# Stepwise paired swaps in a nanobody against a putative Fis-like DNA-binding protein

The target is a putative Fis-like DNA-binding protein from Gammaproteobacteria; the chain shown may be one domain of it. The binder is a nanobody of 119 residues.

Target sequence: MNTAEALMADAPIELTSPITEPTPAASQNQSLRDCVEQAMSNYFKHLDGQSVSAVYDLVMAEVEAPMLEVVMKYTRHNQTKAAQVLGLNRGTLRKKLKQYGLL

Starting nanobody sequence: QVQLVESGGGLVQAGGSLRLSCGASGTKYRIPEMGWYRQASGKQRELVASIIDYGAPYYADSVKGRFTISRDNAKNTVYLQMNSLKPEDTAVYYCKAVVSAYFLLDIYWGQGTQVTVSS

Residues are numbered sequentially along each chain as shown, not by an antibody scheme. Structures and binding changes alike come from a structure prediction model's view of the interface; nothing here was measured in the lab.

The site is mostly helical. One target helix offers N42, Y43, H46 and L47, and another offers D57, L58, A61 and E62. The loop from Q50 to A54 lies between them, and Q99 and Y100 sit near the C-terminus. The surface therefore mixes greasy patches with two acidic residues, D57 and E62.

In the starting nanobody, CDR1 places R30 in a salt bridge with target E62. CDR2 reaches D57, L58, A61 and Y100 through I52 and Y54. CDR3 covers Y43 and its neighbours, mainly through V98, L105 and I107. Framework residues Y37, R45, L47 and W109 meet the target loop.

Each mutant below carries two swaps and is compared with the template, meaning the best design so far. The starting nanobody is the first template.

## 1. D53T and Y58R

Both swaps are in CDR2. In the template, D53 has no steady target contact, while Y58 rests against target S53. D53T with Y58R is predicted to leave the binder an equally good binder, so the template is unchanged. R58 now lies against target A54 and forms a salt bridge with target D57, as expected for opposite charges. However, L47 loses its contact with target V52, and the backbone of Y54 loses its hydrogen bond to target Q99. These losses may offset the gain.

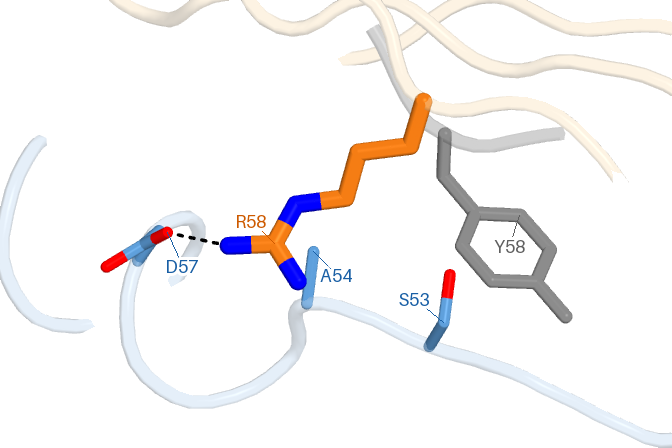
Close-up of Y58R with target residues S53, A54 and D57; the old side chain is gray, the new one orange and the target blue. The close-ups each come from a single predicted structure, whose polar contacts are dashed; the description keeps to bonds found in a majority of the models.

## 2. Y54G and I107H

In CDR2, Y54 covers target A61 and Y100, and its backbone hydrogen-bonds to Q99. In CDR3, I107 sits against target Y43, H46 and L47. The Y54G/I107H variant of the binder keeps its affinity in the model, and the template stays. G54 retains only the backbone bond. H107 keeps all three of its neighbours and adds a hydrogen bond to the backbone of Y43, which may help make up for the lost tyrosine ring.

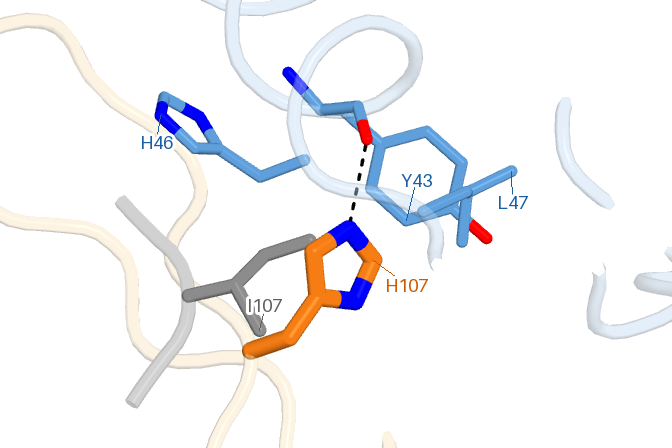
Close-up of I107H with target residues Y43, H46 and L47.

## 3. P32A and K96H

P32 in CDR1 touches target L58 and E62, and K96 in CDR3 hydrogen-bonds to target Y43. In the event of P32A plus K96H, affinity for the target will probably stay put, and the template is kept. A32 still meets E62 but, being smaller, no longer reaches L58. H96 makes no steady contact. Y54 picks up target A65 while losing its backbone bond to Q99. Neither original contact looks indispensable here.

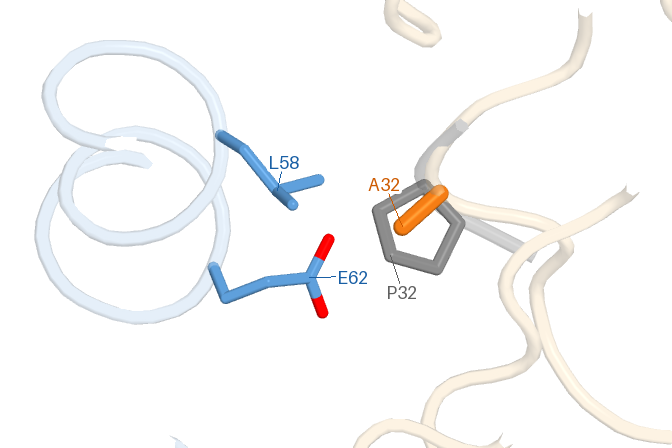
Close-up of P32A with target residues L58 and E62.

## 4. Y54N and K96T

Y54 again supplies its contacts with target A61 and Y100 and its backbone bond to Q99, while K96 supplies the hydrogen bond to Y43. Note re Y54N with K96T: weakens predicted affinity for the target. The template stands. The model does not place this mutant confidently, so its new contacts cannot be read. Asparagine lacks the aromatic ring and threonine lacks the positive charge, and either loss could contribute; the pair does not say which matters.

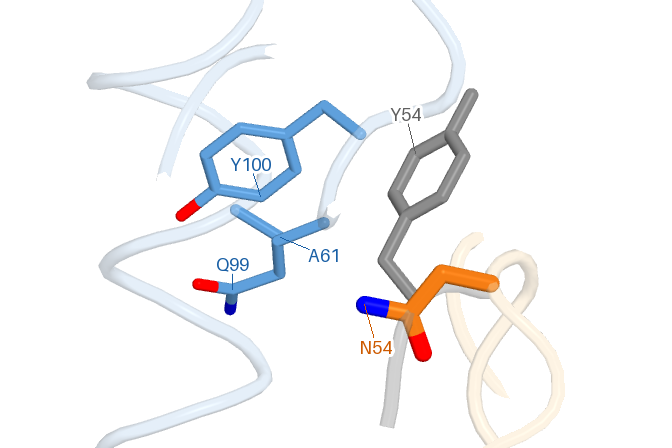
Close-up of Y54N with target residues A61, Q99 and Y100.

## 5. Y102G and F103G

These neighbours sit in CDR3. Y102 has no steady target contact, whereas F103 lies against target A26 and C35. The double-glycine variant is predicted to bind the target about as well, and the template remains in place. G103 keeps only a marginal touch on C35 and A39, while L47 gains target S51 and L105 gains A39. The phenylalanine ring seems to contribute little at this edge of the site.

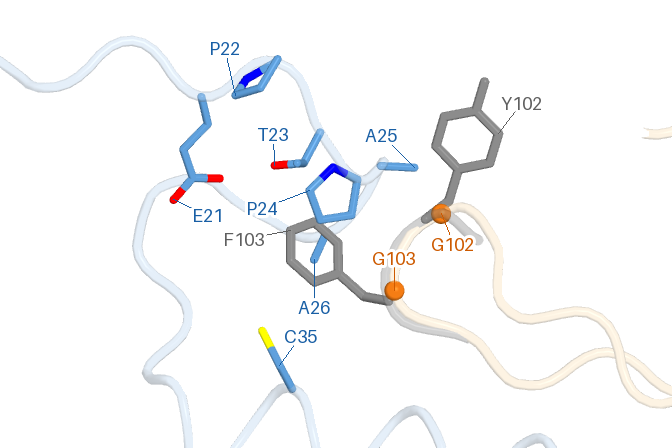
Close-up of Y102G and F103G with target residues E21 to A26 and C35.

## 6. Y54M and S100R

Y54 has the CDR2 contacts already described, and S100 in CDR3 hydrogen-bonds to target E62. Y54M with S100R is predicted to leave the binder a weaker binder, and the template is retained. With no reliable pose, the new contacts are unknown. An arginine could in principle suit acidic E62, so charge alone does not account for the result. The bulk of arginine in place of a small serine may be a problem, but Y54M could equally be responsible.

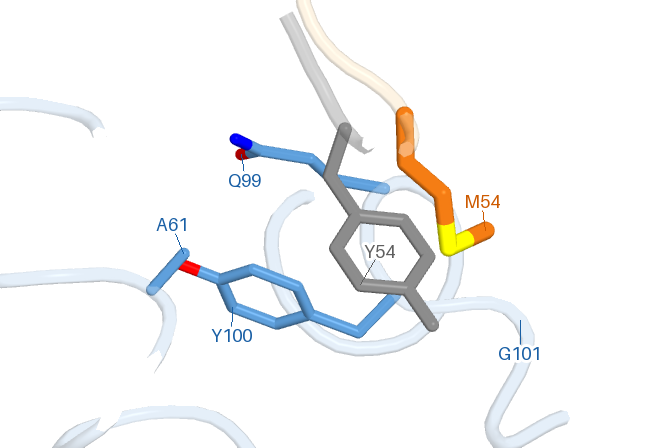
Close-up of Y54M with target residues A61, Q99, Y100 and G101.

## 7. K28L and F103W

K28 in CDR1 makes no steady target contact, and F103 touches target A26 and C35. The K28L/F103W variant of the binder keeps its predicted affinity, and the template carries on unaltered. L28 is as uninvolved as the lysine was. W103 keeps C35 but drops A26, so a larger aromatic ring brings no extra contact here.

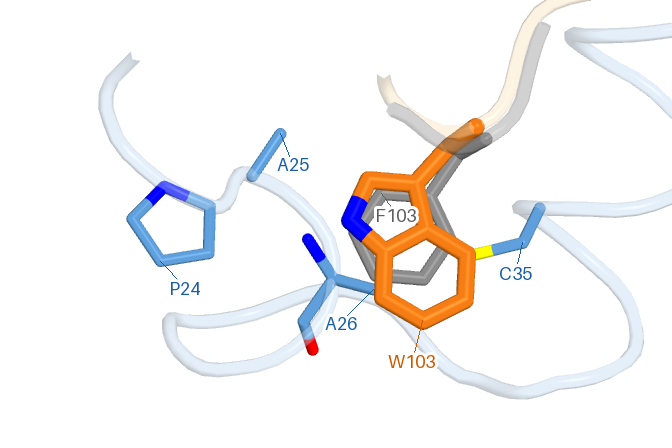
Close-up of F103W with target residues P24, A25, A26 and C35.

## 8. K28M and Y58Q

K28 is again a bystander, and Y58 lies against target S53. In the event of K28M plus Y58Q, affinity for the target will probably stay where it is, as does the template. M28 finds no steady partner, and Q58 shifts to target A54. The L47 contact with V52 and the Y54 backbone bond to Q99 both disappear, as they do with D53T and Y58R, again without a predicted penalty.

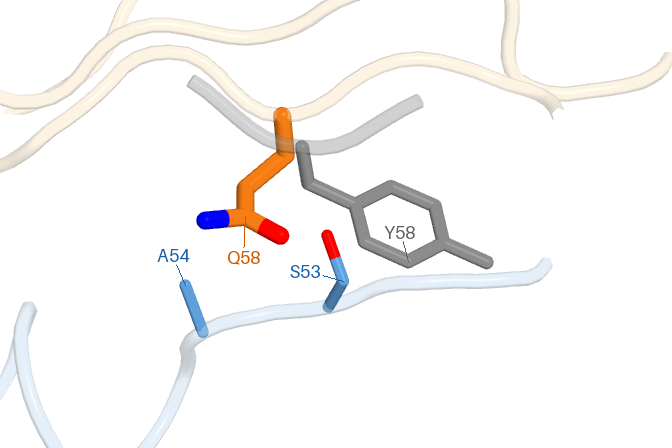
Close-up of Y58Q with target residues S53 and A54.

## 9. L104Y and L105Q

Both leucines are in CDR3: L104 sits against target N42, and L105 against target Y43. Note re L104Y with L105Q: weakens affinity for the target, by the model's estimate. The template is not replaced. No trustworthy pose is available to show what the new residues do. L105Q puts a polar side chain where a greasy one met an aromatic ring, which may be unfavourable, though L104Y could share the blame.

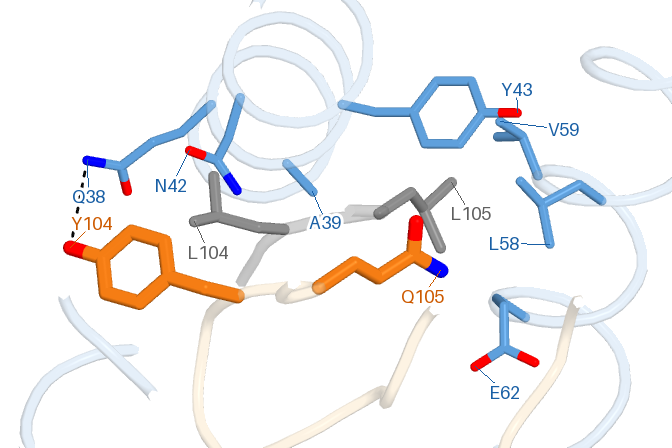
Close-up of L104Y and L105Q with target residues Q38, A39, N42, Y43, L58, V59 and E62.

## 10. F103W and I107V

F103 contacts target A26 and C35, and I107 contacts target Y43, H46 and L47. The F103W/I107V variant is expected to bind the target about as well, and the template holds. W103 now meets S27 and C35, while V107 keeps all three of the isoleucine's partners. The K96 hydrogen bond to Y43 is lost. Valine is slightly smaller but equally greasy, which probably explains why the contacts at 107 survive.

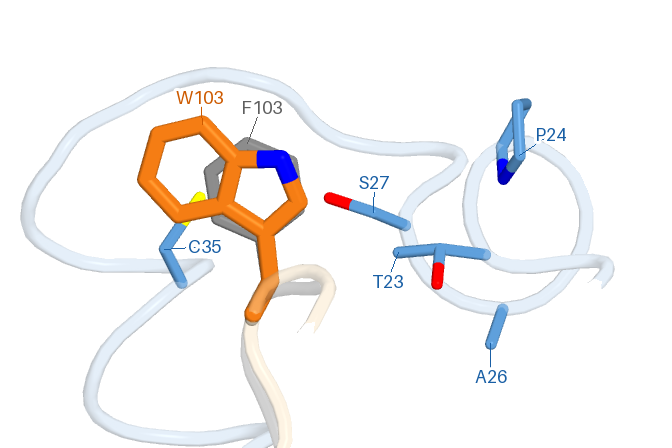
Close-up of F103W with target residues T23, P24, A26, S27 and C35.

## 11. E33V and V98L

E33 in CDR1 only grazes target Y43 and L58. V98 in CDR3 sits firmly against Y43. E33V with V98L is predicted to leave the binder a weaker binder, so the template is kept. The pose is too uncertain to give new contacts. Both replacements are greasy, so lost hydrophobicity at 98 is not the answer; leucine's extra size may fit poorly there, but the effect of E33V cannot be separated.

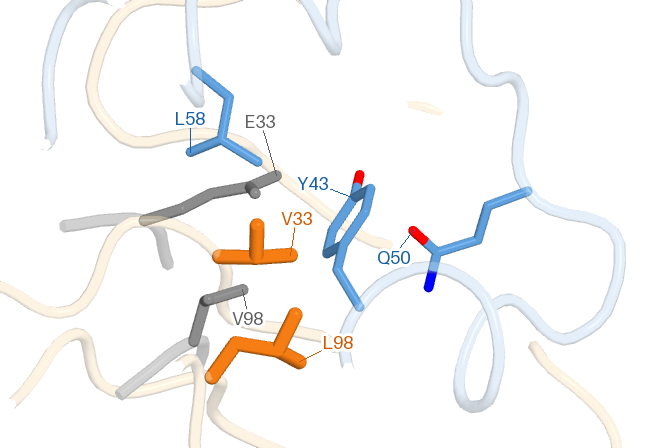
Close-up of E33V and V98L with target residues Y43, Q50 and L58.

## 12. G55W and D106N

G55 in CDR2 has no steady target contact, and D106 in CDR3 hydrogen-bonds to target N42. The G55W/D106N variant of the binder gains affinity in the model and becomes the new template. W55 lies against target D57 and Q99 and hydrogen-bonds to the backbone of D57. N106 barely meets N42. Elsewhere, I52 gains A54, Y54 gains A65 and V98 gains L58, while I107 loses H46. A large aromatic side chain where there was none is the likeliest source of the gain, although D106N is not tested alone.

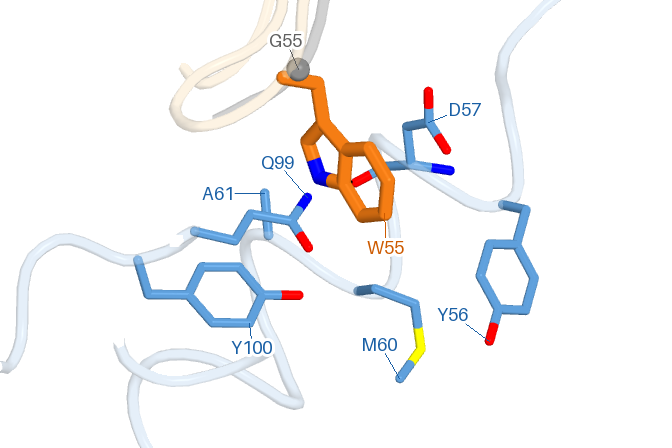
Close-up of G55W with target residues Y56, D57, M60, A61, Q99 and Y100.

## 13. W55F and F103I

W55 now has the contacts just described, and F103 touches target C35. In the event of W55F plus F103I, affinity for the target will probably hold steady, and the template with W55 is kept. F55 covers D57, A61 and Q99 but loses the hydrogen bond to the D57 backbone. I103 meets A26 and C35. I52, Y54 and V98 each give up a contact. An aromatic ring at 55 may matter more than tryptophan's hydrogen bond.

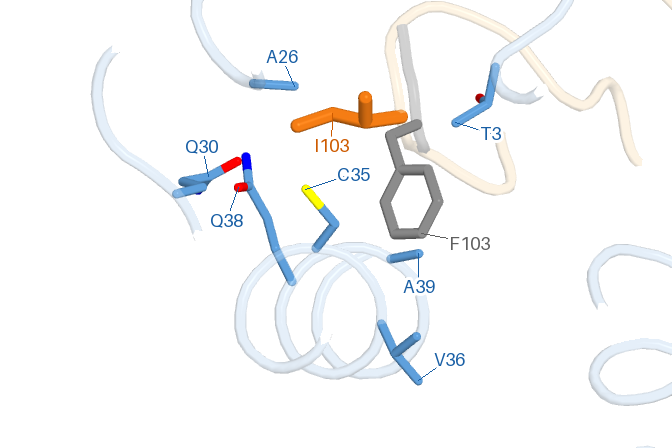
Close-up of F103I with target residues T3, A26, Q30, C35, V36, Q38 and A39.

## 14. D53G and V98P

D53 in CDR2 just brushes target A61, while V98 in CDR3 packs against Y43 and L58. Note re D53G with V98P: weakens predicted affinity for the target, and by a large margin. The template is untouched. The model finds no dependable pose. Proline is rigid and may disturb the CDR3 loop around a well-buried contact, but glycine at 53 adds flexibility of its own, and the two effects are not separated.

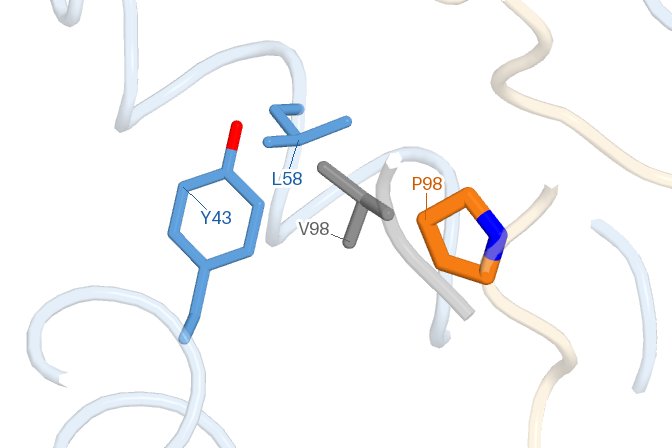
Close-up of V98P with target residues Y43 and L58.

## 15. I52V and Y58R

I52 in CDR2 lies against target A54, D57 and L58, and Y58 against S53. The I52V/Y58R variant is predicted to bind the target better and becomes the template. V52 keeps D57 and L58. R58 forms a salt bridge with D57, hydrogen-bonds to the backbone of S53 and also covers S53 and A54. W55 gains Y56 and M60, and I107 regains H46. Opposite charges at R58 and D57 probably help, yet the same salt bridge gave no predicted gain alongside D53T in the starting nanobody, so the setting seems to matter.

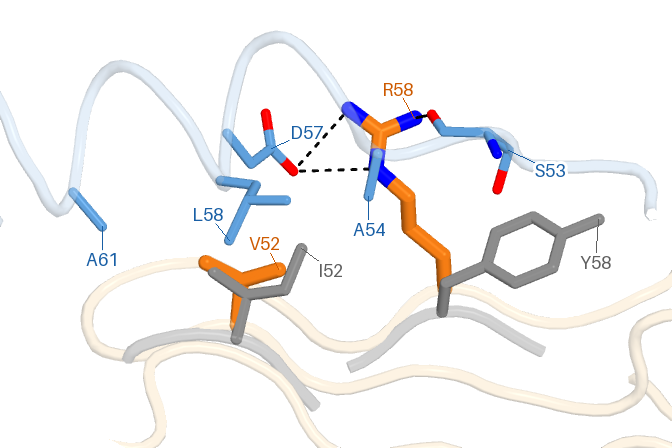
Close-up of I52V and Y58R with target residues S53, A54, D57, L58 and A61.

## 16. S50T and F103M

S50 in CDR2 barely reaches target A54, and F103 in CDR3 has only slight contact with C35 and A39. S50T with F103M is predicted to leave the binder a stronger binder, and this mutant is the new template. T50 makes faint contact with S53 and A54, while M103 settles against C35. Methionine's flexible, greasy side chain may suit this patch, but the contact changes are small and do not fully explain the gain.

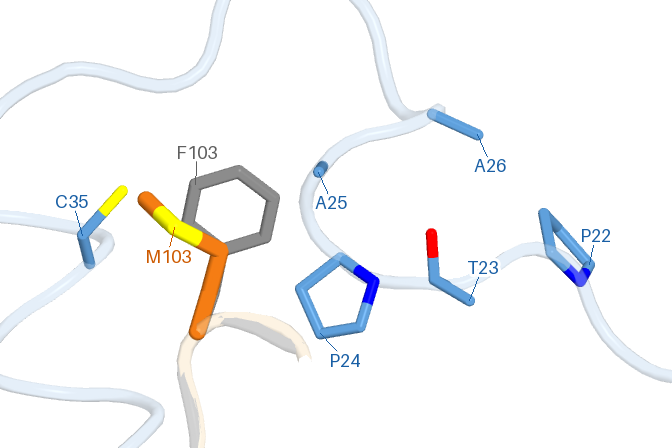
Close-up of F103M with target residues P22, T23, P24, A25, A26 and C35.

## 17. P32N and W55D

P32 touches target L58 and E62. W55 covers Y56, D57, M60 and Q99 and hydrogen-bonds to the backbone of D57. The P32N/W55D variant of the binder loses much of its predicted affinity, and the template is retained. N32 does form a hydrogen bond with E62. D55, however, sits close to target D57 with the same negative charge and keeps none of the tryptophan's other partners. Repulsion and the lost aromatic surface are the likely causes, with P32N a possible contributor.

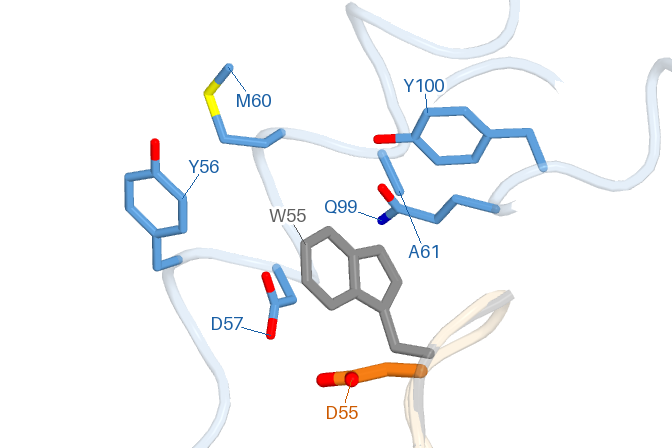
Close-up of W55D with target residues Y56, D57, M60, A61, Q99 and Y100.

## 18. Y54G and I107H

This pair returns on the newer template, where Y54 lies against target Y100 and its backbone bonds to Q99, and I107 touches Y43, H46 and L47. In the event of Y54G plus I107H, affinity for the target will probably decrease, and the template is kept. G54 holds its backbone bond, and H107 keeps its neighbours and adds a bond to the Y43 backbone. W55 gains a hydrogen bond to Y100 but loses Q99, and K96 loses its bond to Y43. The contacts do not clearly explain why a pair that was neutral in the starting nanobody is costly here.

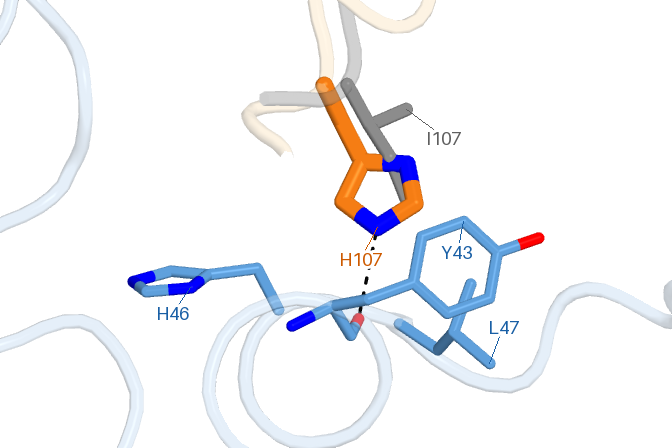
Close-up of I107H with target residues Y43, H46 and L47.

## 19. R30K and Y54G

R30 in CDR1 forms a salt bridge with target E62, and Y54 has the contacts just listed. Note re R30K with Y54G: leaves affinity for the target as is, according to the model. The template does not change. K30 has no steady contact despite keeping the positive charge, and G54 keeps its backbone bond to Q99. W55 again trades Q99 for a hydrogen bond to Y100. Neither the salt bridge nor the tyrosine ring appears essential in this setting.

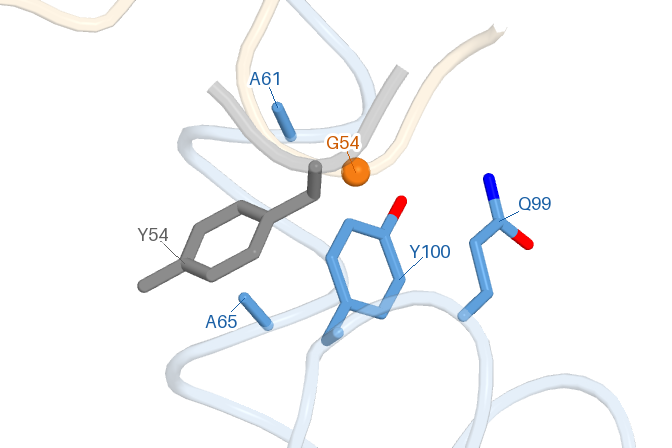
Close-up of Y54G with target residues A61, A65, Q99 and Y100.

## The best design and what this target wants

The best design is the template from S50T and F103M. It differs from the starting nanobody by S50T, I52V, G55W, Y58R, F103M and D106N, and its predicted binding is far better.

Best nanobody sequence: QVQLVESGGGLVQAGGSLRLSCGASGTKYRIPEMGWYRQASGKQRELVATIVDYWAPRYADSVKGRFTISRDNAKNTVYLQMNSLKPEDTAVYYCKAVVSAYMLLNIYWGQGTQVTVSS

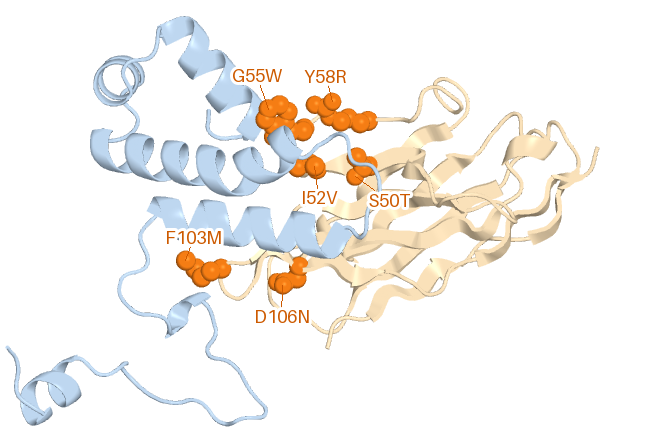
The whole final complex, with the target pale blue, the binder pale orange and the side chains that differ from the start shown as orange spheres.

The predictions favor a CDR2 that engages the target's D57 region. Position 55 wants a large aromatic side chain: tryptophan arrives with a gain, phenylalanine holds level, and aspartate, beside the like charge of D57, coincides with a large loss. Position 58 can use arginine to pair with D57, though its benefit appears only in the later setting; glutamine is merely neutral. Valine serves at 52.

In CDR3, the predictions favor greasy side chains facing Y43 and L58. Valine at 98 is best left alone, since both leucine and proline came with losses, each alongside another swap. The leucines at 104 and 105 also look worth keeping, though they were changed only together. Position 107 accepts isoleucine or valine, while histidine gives mixed results. Position 103 is forgiving, with methionine present in the best design.

Some contacts matter less than they appear to. Losing the salt bridge from R30 to E62, or trimming P32 to alanine, carries no predicted cost in the pairs tried. Position 54 is unsettled: glycine is neutral in two pairs and harmful in one, while asparagine and methionine appear only in weaker mutants. The safest reading is to keep the tyrosine, avoid negative charge near D57, and avoid disturbing the CDR3 residues that cover Y43.